Designing a minibinder against a DUF2093 domain-containing protein

The target was a DUF2093 domain-containing protein from Pseudomonadota.

Target sequence: MLNKLGLSGHGEAKVEYLDGDFRIISPGAYVLCAVTGERIPLEQLSLWSVDRQEAYATPQIALERTFPNAAKKKA

Starting binder sequence: MEEFLRKAREVAKERLPGKVDIEDIERNARPEYFGNVLQVYLKSKRKSSDPNYEIWYLIIVYPDEDDGKYYGEVFNMRRRIQ

This is the structural model for those sequences.
Amino acid sequence: MLNKLGLSGHGEAKVEYLDGDFRIISPGAYVLCAVTGERIPLEQLSLWSVDRQEAYATPQIALERTFPNAAKKKA
Amino acid sequence: MEEFLRKAREVAKERLPGKVDIEDIERNARPEYFGNVLQVYLKSKRKSSDPNYEIWYLIIVYPDEDDGKYYGEVFNMRRRIQ
Repeated sequence: MLNKLGLSGHGEAKVEYLDGDFRIISPGAYVLCAVTGERIPLEQLSLWSVDRQEAYATPQIALERTFPNAAKKKA
Repeated sequence: MEEFLRKAREVAKERLPGKVDIEDIERNARPEYFGNVLQVYLKSKRKSSDPNYEIWYLIIVYPDEDDGKYYGEVFNMRRRIQ
């Protein structure tokens, strides 16, 4: 019963993003936000782009990825 | 708001055909940043393979001040079922 091999690891997971789901390619604890480099724990991963194969921490950050001059949190 | 909603419907029809209820766009529209951006959360008609989650989409619409046109992008989301 070794279902936890690497799933609760300390490193970056490798994930394939799909329409409505994502698939763990390489086990880990988090992915990186494509814009900020922020660690997103897999249990909190809720926002991504299939076309770009990227995860984002918040909708404002996803906006920044698409329309960088519209981002307001850092401006 | 009317131009934001028109673009959101266009994007949903083009990029999410048959995947969402278009009438939800007006119901779910949420202006951000004092109305300069529209965010629309749409529940997918599909079910997630993980029964603890629902499939959703986020449409973001933004006017480009340089060309006066509206642009939209679709992102995938999931929500945990309570």

Every structure and binding outcome described here came from computation rather than experiment.

1. The first step combined the binder swaps p.Arg46Asn, p.Ile60Val and p.Glu73Thr, and predicted target engagement was comparable to that of the starting binder. Loop residue 46 lost its salt bridge and hydrogen bond to target Asp19. On the strands, Val60 touched target Phe67 instead of Leu63, while Thr73 also reached Phe67 and removed a negative charge near target Asp51. Gains and losses may have cancelled. The starting binder remained the working design, the best so far and the basis for further swaps.

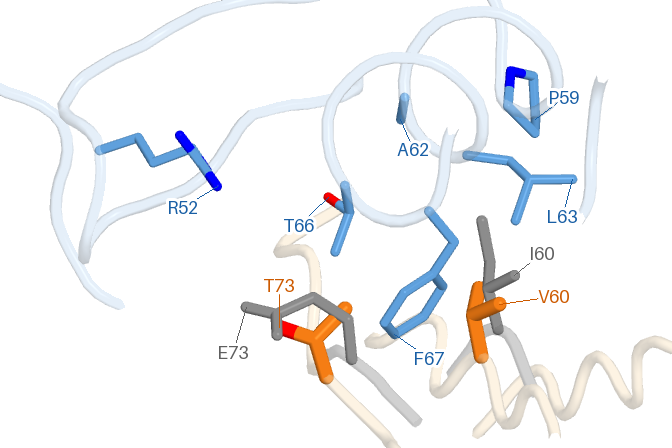
The p.Glu73Thr and p.Ile60Val swaps near target Leu63, Thr66 and Phe67, with old side chains gray, new ones orange and target residues blue. Only one of the repeated predictions is pictured each time, with dashes for its possible hydrogen bonds; a bond that most other predictions lack is treated as absent in the text.

2. The variant with p.Tyr33Leu, p.Arg46Asn and p.Asn76Arg was set against the working design, and its predicted binding was inferior. On strand 4, Arg76 kept the backbone pairing with target Trp48 and formed a salt bridge to target Asp19, but lost the hydrogen bond to target Gly20. Three binder tyrosines also lost contacts. Position 33 had no steady contact and Asn46 had been tolerated in step 1, so Arg76 was the likeliest cause.

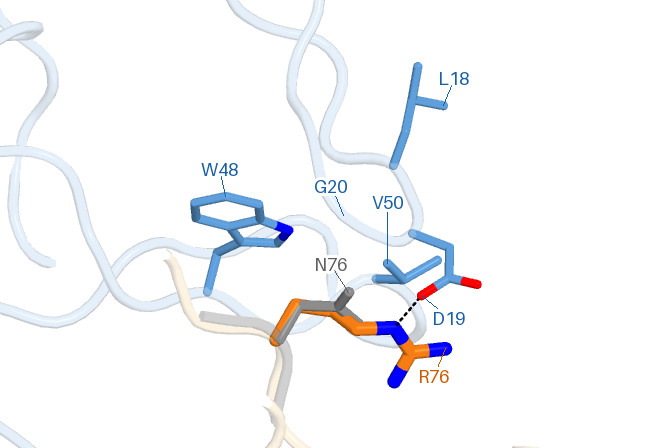
The p.Asn76Arg swap beside target Asp19, Gly20, Trp48 and Val50.

3. Carrying p.Ser48His, p.Tyr53Lys and p.Ile55Asn, the binder was expected to bind more weakly than the working design. Positions 48 and 53 had only grazed the target. On strand 3, polar Asn55 lay against target Gly20, as isoleucine had. Elsewhere, hydrogen bonds to target Gly20, Asp21 and Leu42 disappeared, and new polar contacts with Asp19 and Asp21 apparently did not compensate.

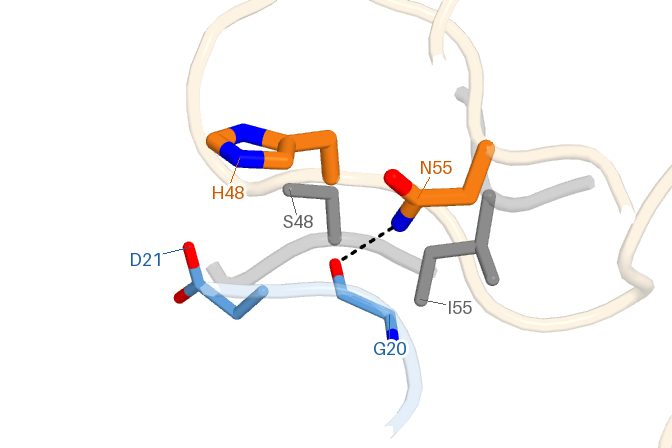
The p.Ile55Asn and p.Ser48His swaps beside target Gly20 and Asp21.

4. The effect of p.Arg46Leu, p.Glu73Ser and p.Phe75Ser was to reduce predicted engagement relative to the working design. Binder Phe75, on strand 4, had nestled among target Leu47, Ser49, Tyr56 and Ala62, a surface that serine hardly reached. Leu46 gave up the salt bridge to target Asp19, while Ser73 touched target Thr66 and Phe67. Similar changes at 46 and 73 had been tolerated in step 1, which pointed to the missing ring.

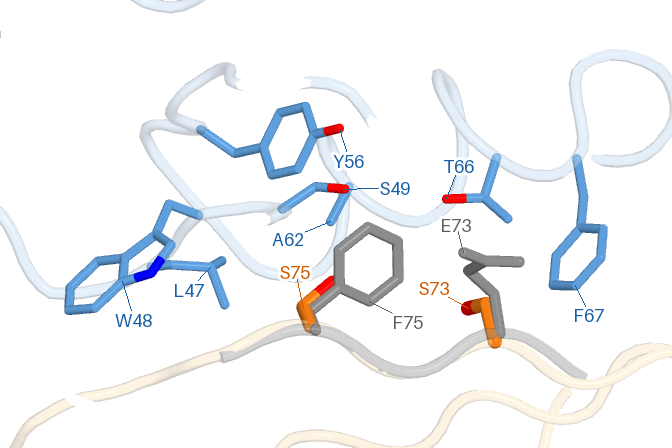
The p.Phe75Ser and p.Glu73Ser swaps facing target Leu47, Tyr56, Ala62 and Thr66.

5. Set against the working design, the variant with p.Tyr33Ile, p.Gln39Phe and p.Lys47Arg showed superior predicted binding. On strand 2, Gln39 had only brushed target Pro59, whereas Phe39 rested on both Pro59 and Leu63, and binder Tyr41 also settled against Pro59. Covering this nonpolar face of a target helix plausibly explained the gain, although the two loop swaps, which made no steady contact, could have acted indirectly. All three were carried forward.

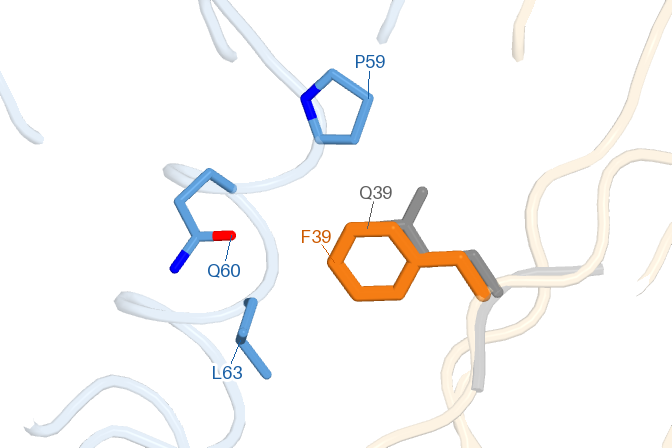
The p.Gln39Phe swap beside target Pro59, Gln60 and Leu63.

6. With p.Gly35Val, p.Tyr41Trp and p.Phe75Trp, the binder was predicted to be far weaker than the new working design. Trp75 touched more target residues than phenylalanine had, but Trp41 scarcely met target Pro59, and binder Phe39 and Ile60 lost contact with target Leu63 and Ala62, respectively. The larger rings may have wedged the surfaces apart, and Val35 may have strained a loop suited to glycine.

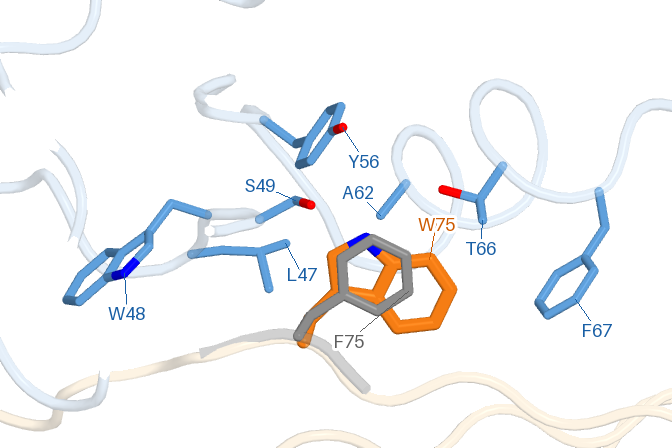
The p.Phe75Trp swap among target Leu47, Ser49, Tyr56, Ala62 and Thr66.

7. Together, p.Leu58Met, p.Tyr62Phe and p.Arg78Gln reduced modelled engagement relative to the working design. Met58 added a contact with target Leu47, and Phe62 kept the tyrosine's partners. On strand 4, however, Arg78 had stretched along target Phe22 and Trp48 and hydrogen-bonded to the backbone of target Leu42 and Leu45. The shorter glutamine lost Phe22 and Leu42, which probably contributed to the decline.

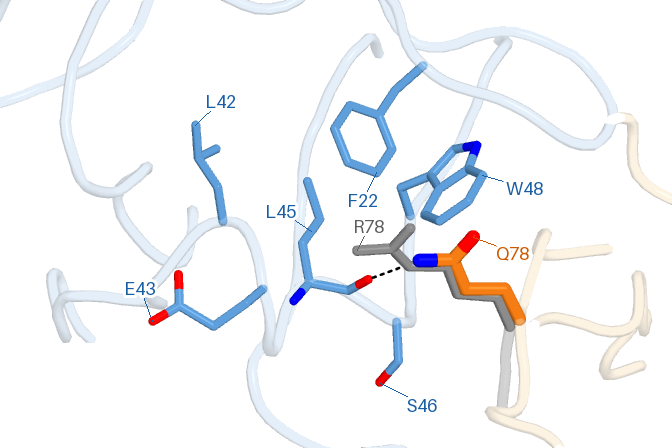
The p.Arg78Gln swap near target Phe22, Leu42, Leu45 and Trp48.

8. When the variant with p.Tyr71Arg, p.Asn76Leu and p.Arg80Trp was compared with the working design, its computed binding was inferior. All three lay on strand 4. Arg71 still touched target Phe67, and Trp80 found no lasting partner. Leu76 reached target Val50, but its side chain could not hydrogen-bond to the backbone of target Gly20. The same loss in step 2 suggested that asparagine mattered here, though neither step isolated it.

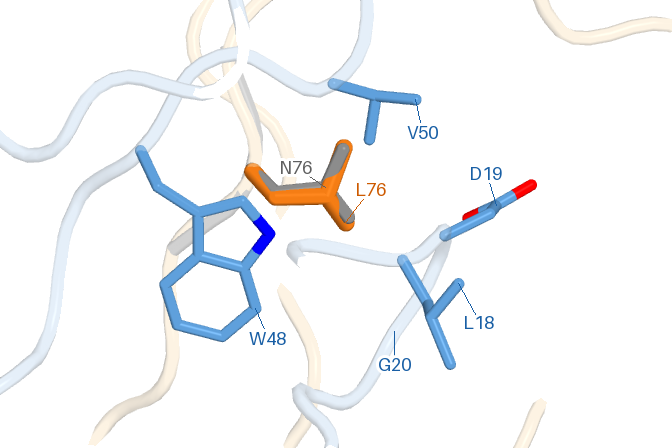
The p.Asn76Leu swap beside target Asp19, Gly20, Trp48 and Val50.

9. Carrying p.Glu32Tyr, p.Tyr57Asn and p.Tyr62Thr, the binder was expected to bind more strongly than the working design. Loop residue Glu32 had lacked a steady partner, whereas Tyr32 lay against target Gln60 and Leu63. On strand 3, Asn57 gave up the contacts with target Asp19, and the smaller Thr62 still reached target Phe67 and Ala70. Added aromatic cover on the target helix may have outweighed the loss. This variant became the working design.

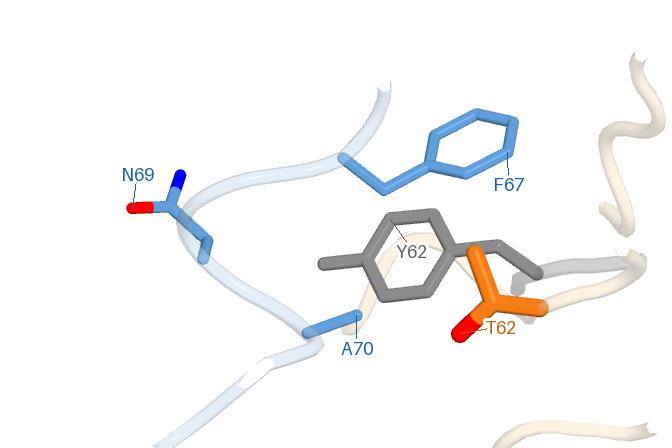
The p.Tyr62Thr swap near target Phe67, Asn69 and Ala70.

10. The combined effect of p.Tyr32Gln, p.Ile55Val and p.Met77Ser was lower predicted engagement than the working design's. Gln32 lost the contacts with target Gln60 and Leu63, while Val55 stayed against target Gly20. On strand 4, Ser77 exchanged methionine's contact with target Leu47 for a hydrogen bond to the backbone of target Ser46. That bond seemingly could not replace nonpolar contact at two sites.

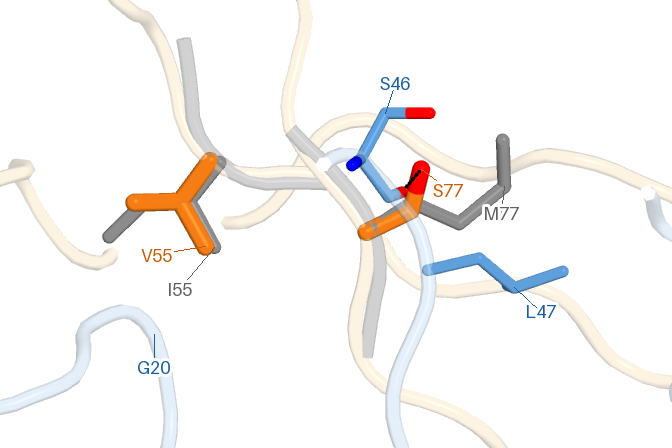
The p.Met77Ser and p.Ile55Val swaps near target Gly20, Ser46 and Leu47.

11. The variant with p.Asn57Tyr, p.Thr62Trp and p.Glu73Asp was set against the working design, and its modelled binding was inferior. Tyr57 regained target Asp19, Trp62 reached target Thr66, and Asp73 formed a salt bridge with target Arg52. Yet binder residues 60, 71 and 73 all lost touch with target Phe67. The bulky tryptophan may have disturbed the fit around that ring.

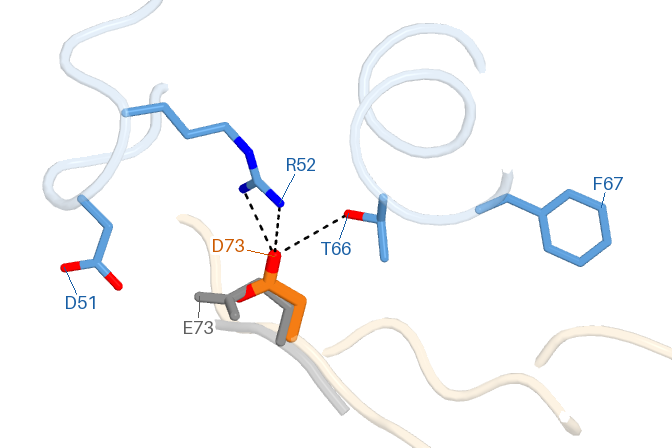
The p.Glu73Asp swap near target Asp51, Arg52, Thr66 and Phe67.

12. With p.Ile22Val, p.Phe34Glu and p.Tyr53Trp, the binder was predicted to bind about as well as the working design, which was retained. Helix position 22 and loop position 34 made no steady target contact before or after. Trp53 leaned on target Glu43 instead of hydrogen-bonding to its backbone, and binder Arg80 supplied such a bond, perhaps evening the exchange.

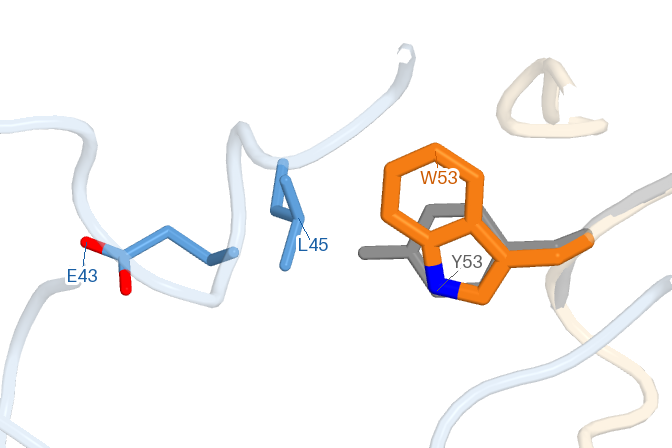
The p.Tyr53Trp swap beside target Glu43 and Leu45.

13. Introducing p.Phe39Gln, p.Leu58Phe and p.Phe75Leu reduced predicted engagement relative to the working design. Gln39 let go of target Pro59 and Leu63, and Leu75 fell short of target Ala62 and Thr66. On strand 3, Phe58 merely kept leucine's partners, target Leu47 and Pro59. Thinner cover of the target helix was the likely cost, consistent with steps 4 and 5.

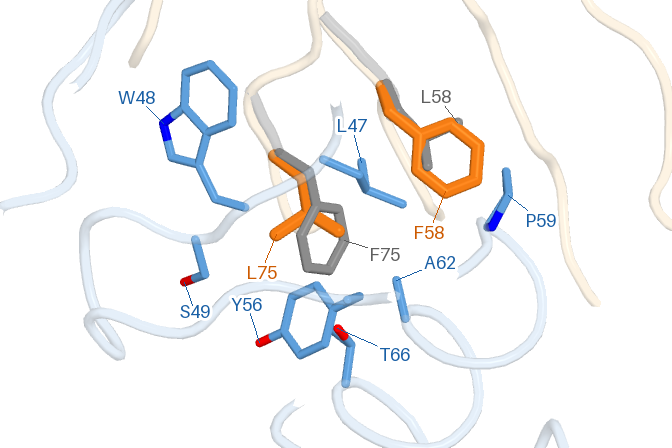
The p.Phe75Leu and p.Leu58Phe swaps facing target Leu47, Tyr56, Pro59 and Ala62.

14. Compared with the working design, the variant with p.Tyr32Thr, p.Phe39Met and p.Ile55His had inferior computed binding. Thr32 touched target Lys74 in place of Gln60 and Leu63, and binder Phe75 lost target Thr66. Met39 retained target Pro59 and Leu63, while His55 added a hydrogen bond to the backbone of target Gly20. As in step 10, removing Tyr32 may have cost more than a new hydrogen bond returned.

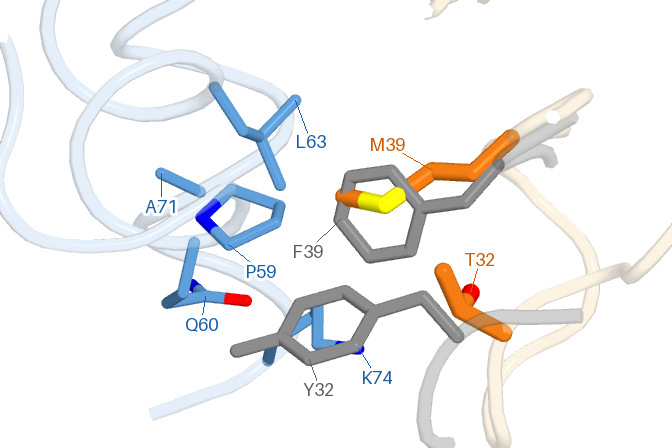
The p.Phe39Met and p.Tyr32Thr swaps with target Pro59, Gln60, Leu63 and Lys74.

15. Carrying p.Phe34Arg, p.Asn57Tyr and p.Thr62Tyr, the binder was expected to be weaker than the working design. The restored tyrosines added contacts with target Asp19 and Asn69, but binder Glu73 lost target Phe67 and binder Phe75 lost target Thr66. Unless Arg34, which had no steady partner, acted indirectly, at least one of the smaller residues from step 9 was probably useful in itself.

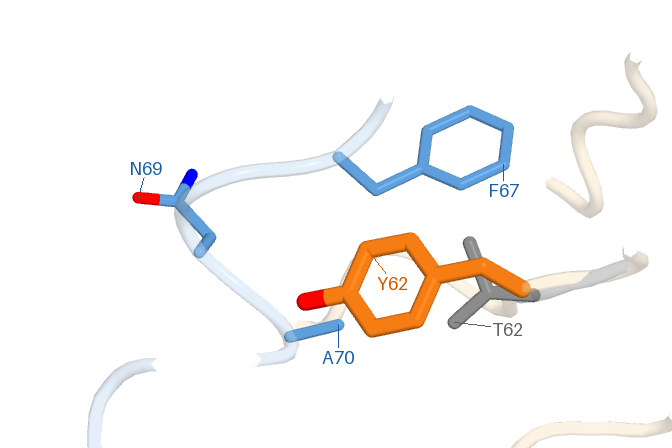
The p.Thr62Tyr swap near target Phe67, Asn69 and Ala70.

16. The swaps p.Ser49Lys, p.Tyr53Trp and p.Glu73Asp left predicted engagement comparable to that of the working design, and were not kept. Loop residue 49 lost its hydrogen bond to target Asp21, and Trp53 behaved as in step 12. Asp73 again paired with target Arg52, this time keeping Phe67 and hydrogen-bonding to Thr66. Its tolerance here suggested that the decline in step 11 arose at position 57 or 62.

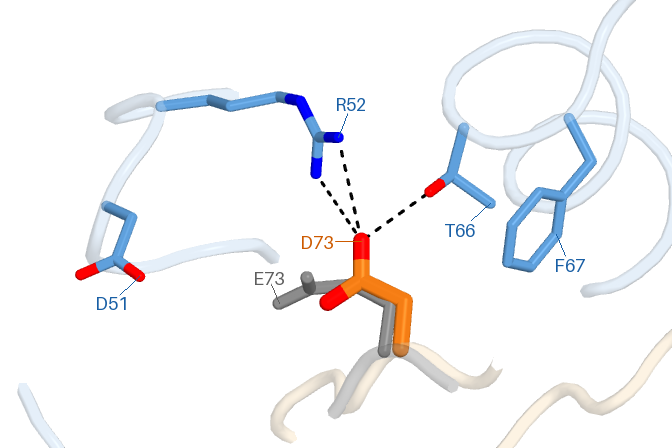
The p.Glu73Asp swap among target Asp51, Arg52, Thr66 and Phe67.

17. The variant with p.Gly35Tyr, p.Arg46Lys and p.Leu58Phe was set against the working design, and its predicted binding was inferior. Tyr35 reached target Ala71, Lys46 replaced the salt bridge to target Asp19 with a hydrogen bond to its backbone, and Phe58 gained no partners. The contacts did not clearly explain the result, since losing that salt bridge had been tolerated in step 1.

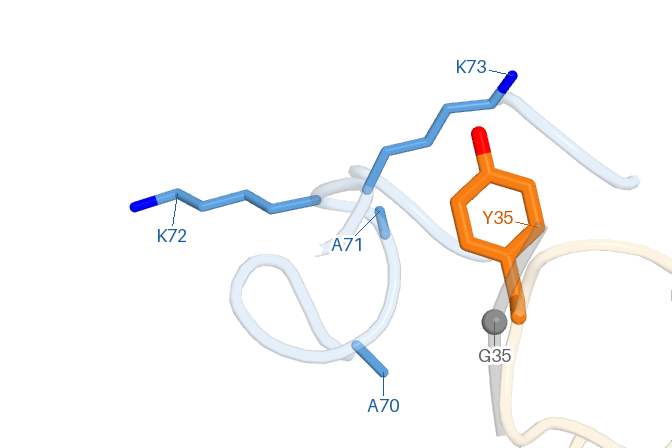
The p.Gly35Tyr swap near target Ala70, Ala71, Lys72 and Lys73.

The best design overall came from step 9, and its predicted binding was far better than the starting binder's. It carried p.Glu32Tyr, p.Tyr33Ile, p.Gln39Phe, p.Lys47Arg, p.Tyr57Asn and p.Tyr62Thr.

Final binder sequence: MEEFLRKAREVAKERLPGKVDIEDIERNARPYIFGNVLFVYLKSKRRSSDPNYEIWNLIIVTPDEDDGKYYGEVFNMRRRIQ

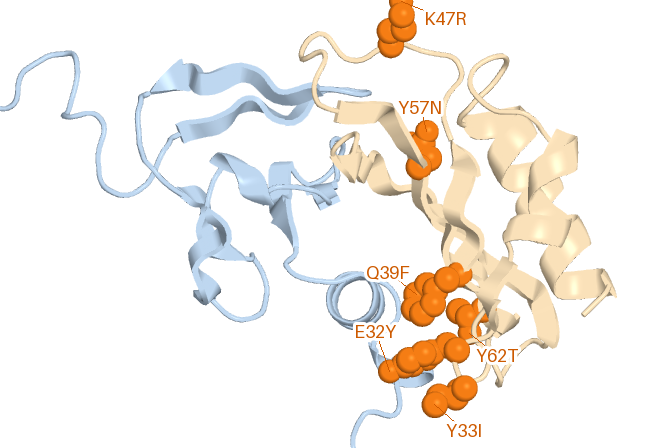
The whole final complex, with the target pale blue, the binder pale orange and side chains that differ from the start as orange spheres.

Against this target, the predictions favored close, largely nonpolar cover of the helix bearing Pro59, Ala62, Leu63 and Thr66, and of neighboring Leu47 and Phe67. The binder supplied it with aromatic rings at 32, 39, 41, 71 and 75 and aliphatic side chains at 37, 58, 60 and 77. Phenylalanine appeared to be the best size tried at 75. Along the target's edge at Ser46 and Trp48, the predictions favored backbone pairing through binder Asn76 and Arg78, whose side chains also donated hydrogen bonds to the target backbone. Binder positions 46, 49, 53 and 73 seemed more forgiving.

Because swaps always came in groups, each preference remained an inference. On that footing, the predictions argued against removing the rings at binder positions 32 and 39, shrinking or enlarging Phe75, replacing Gly35, Asn76 or Arg78, and putting large aromatics at both 57 and 62. Extra hydrogen bonds or salt bridges were not favored when they came at the expense of the nonpolar fit.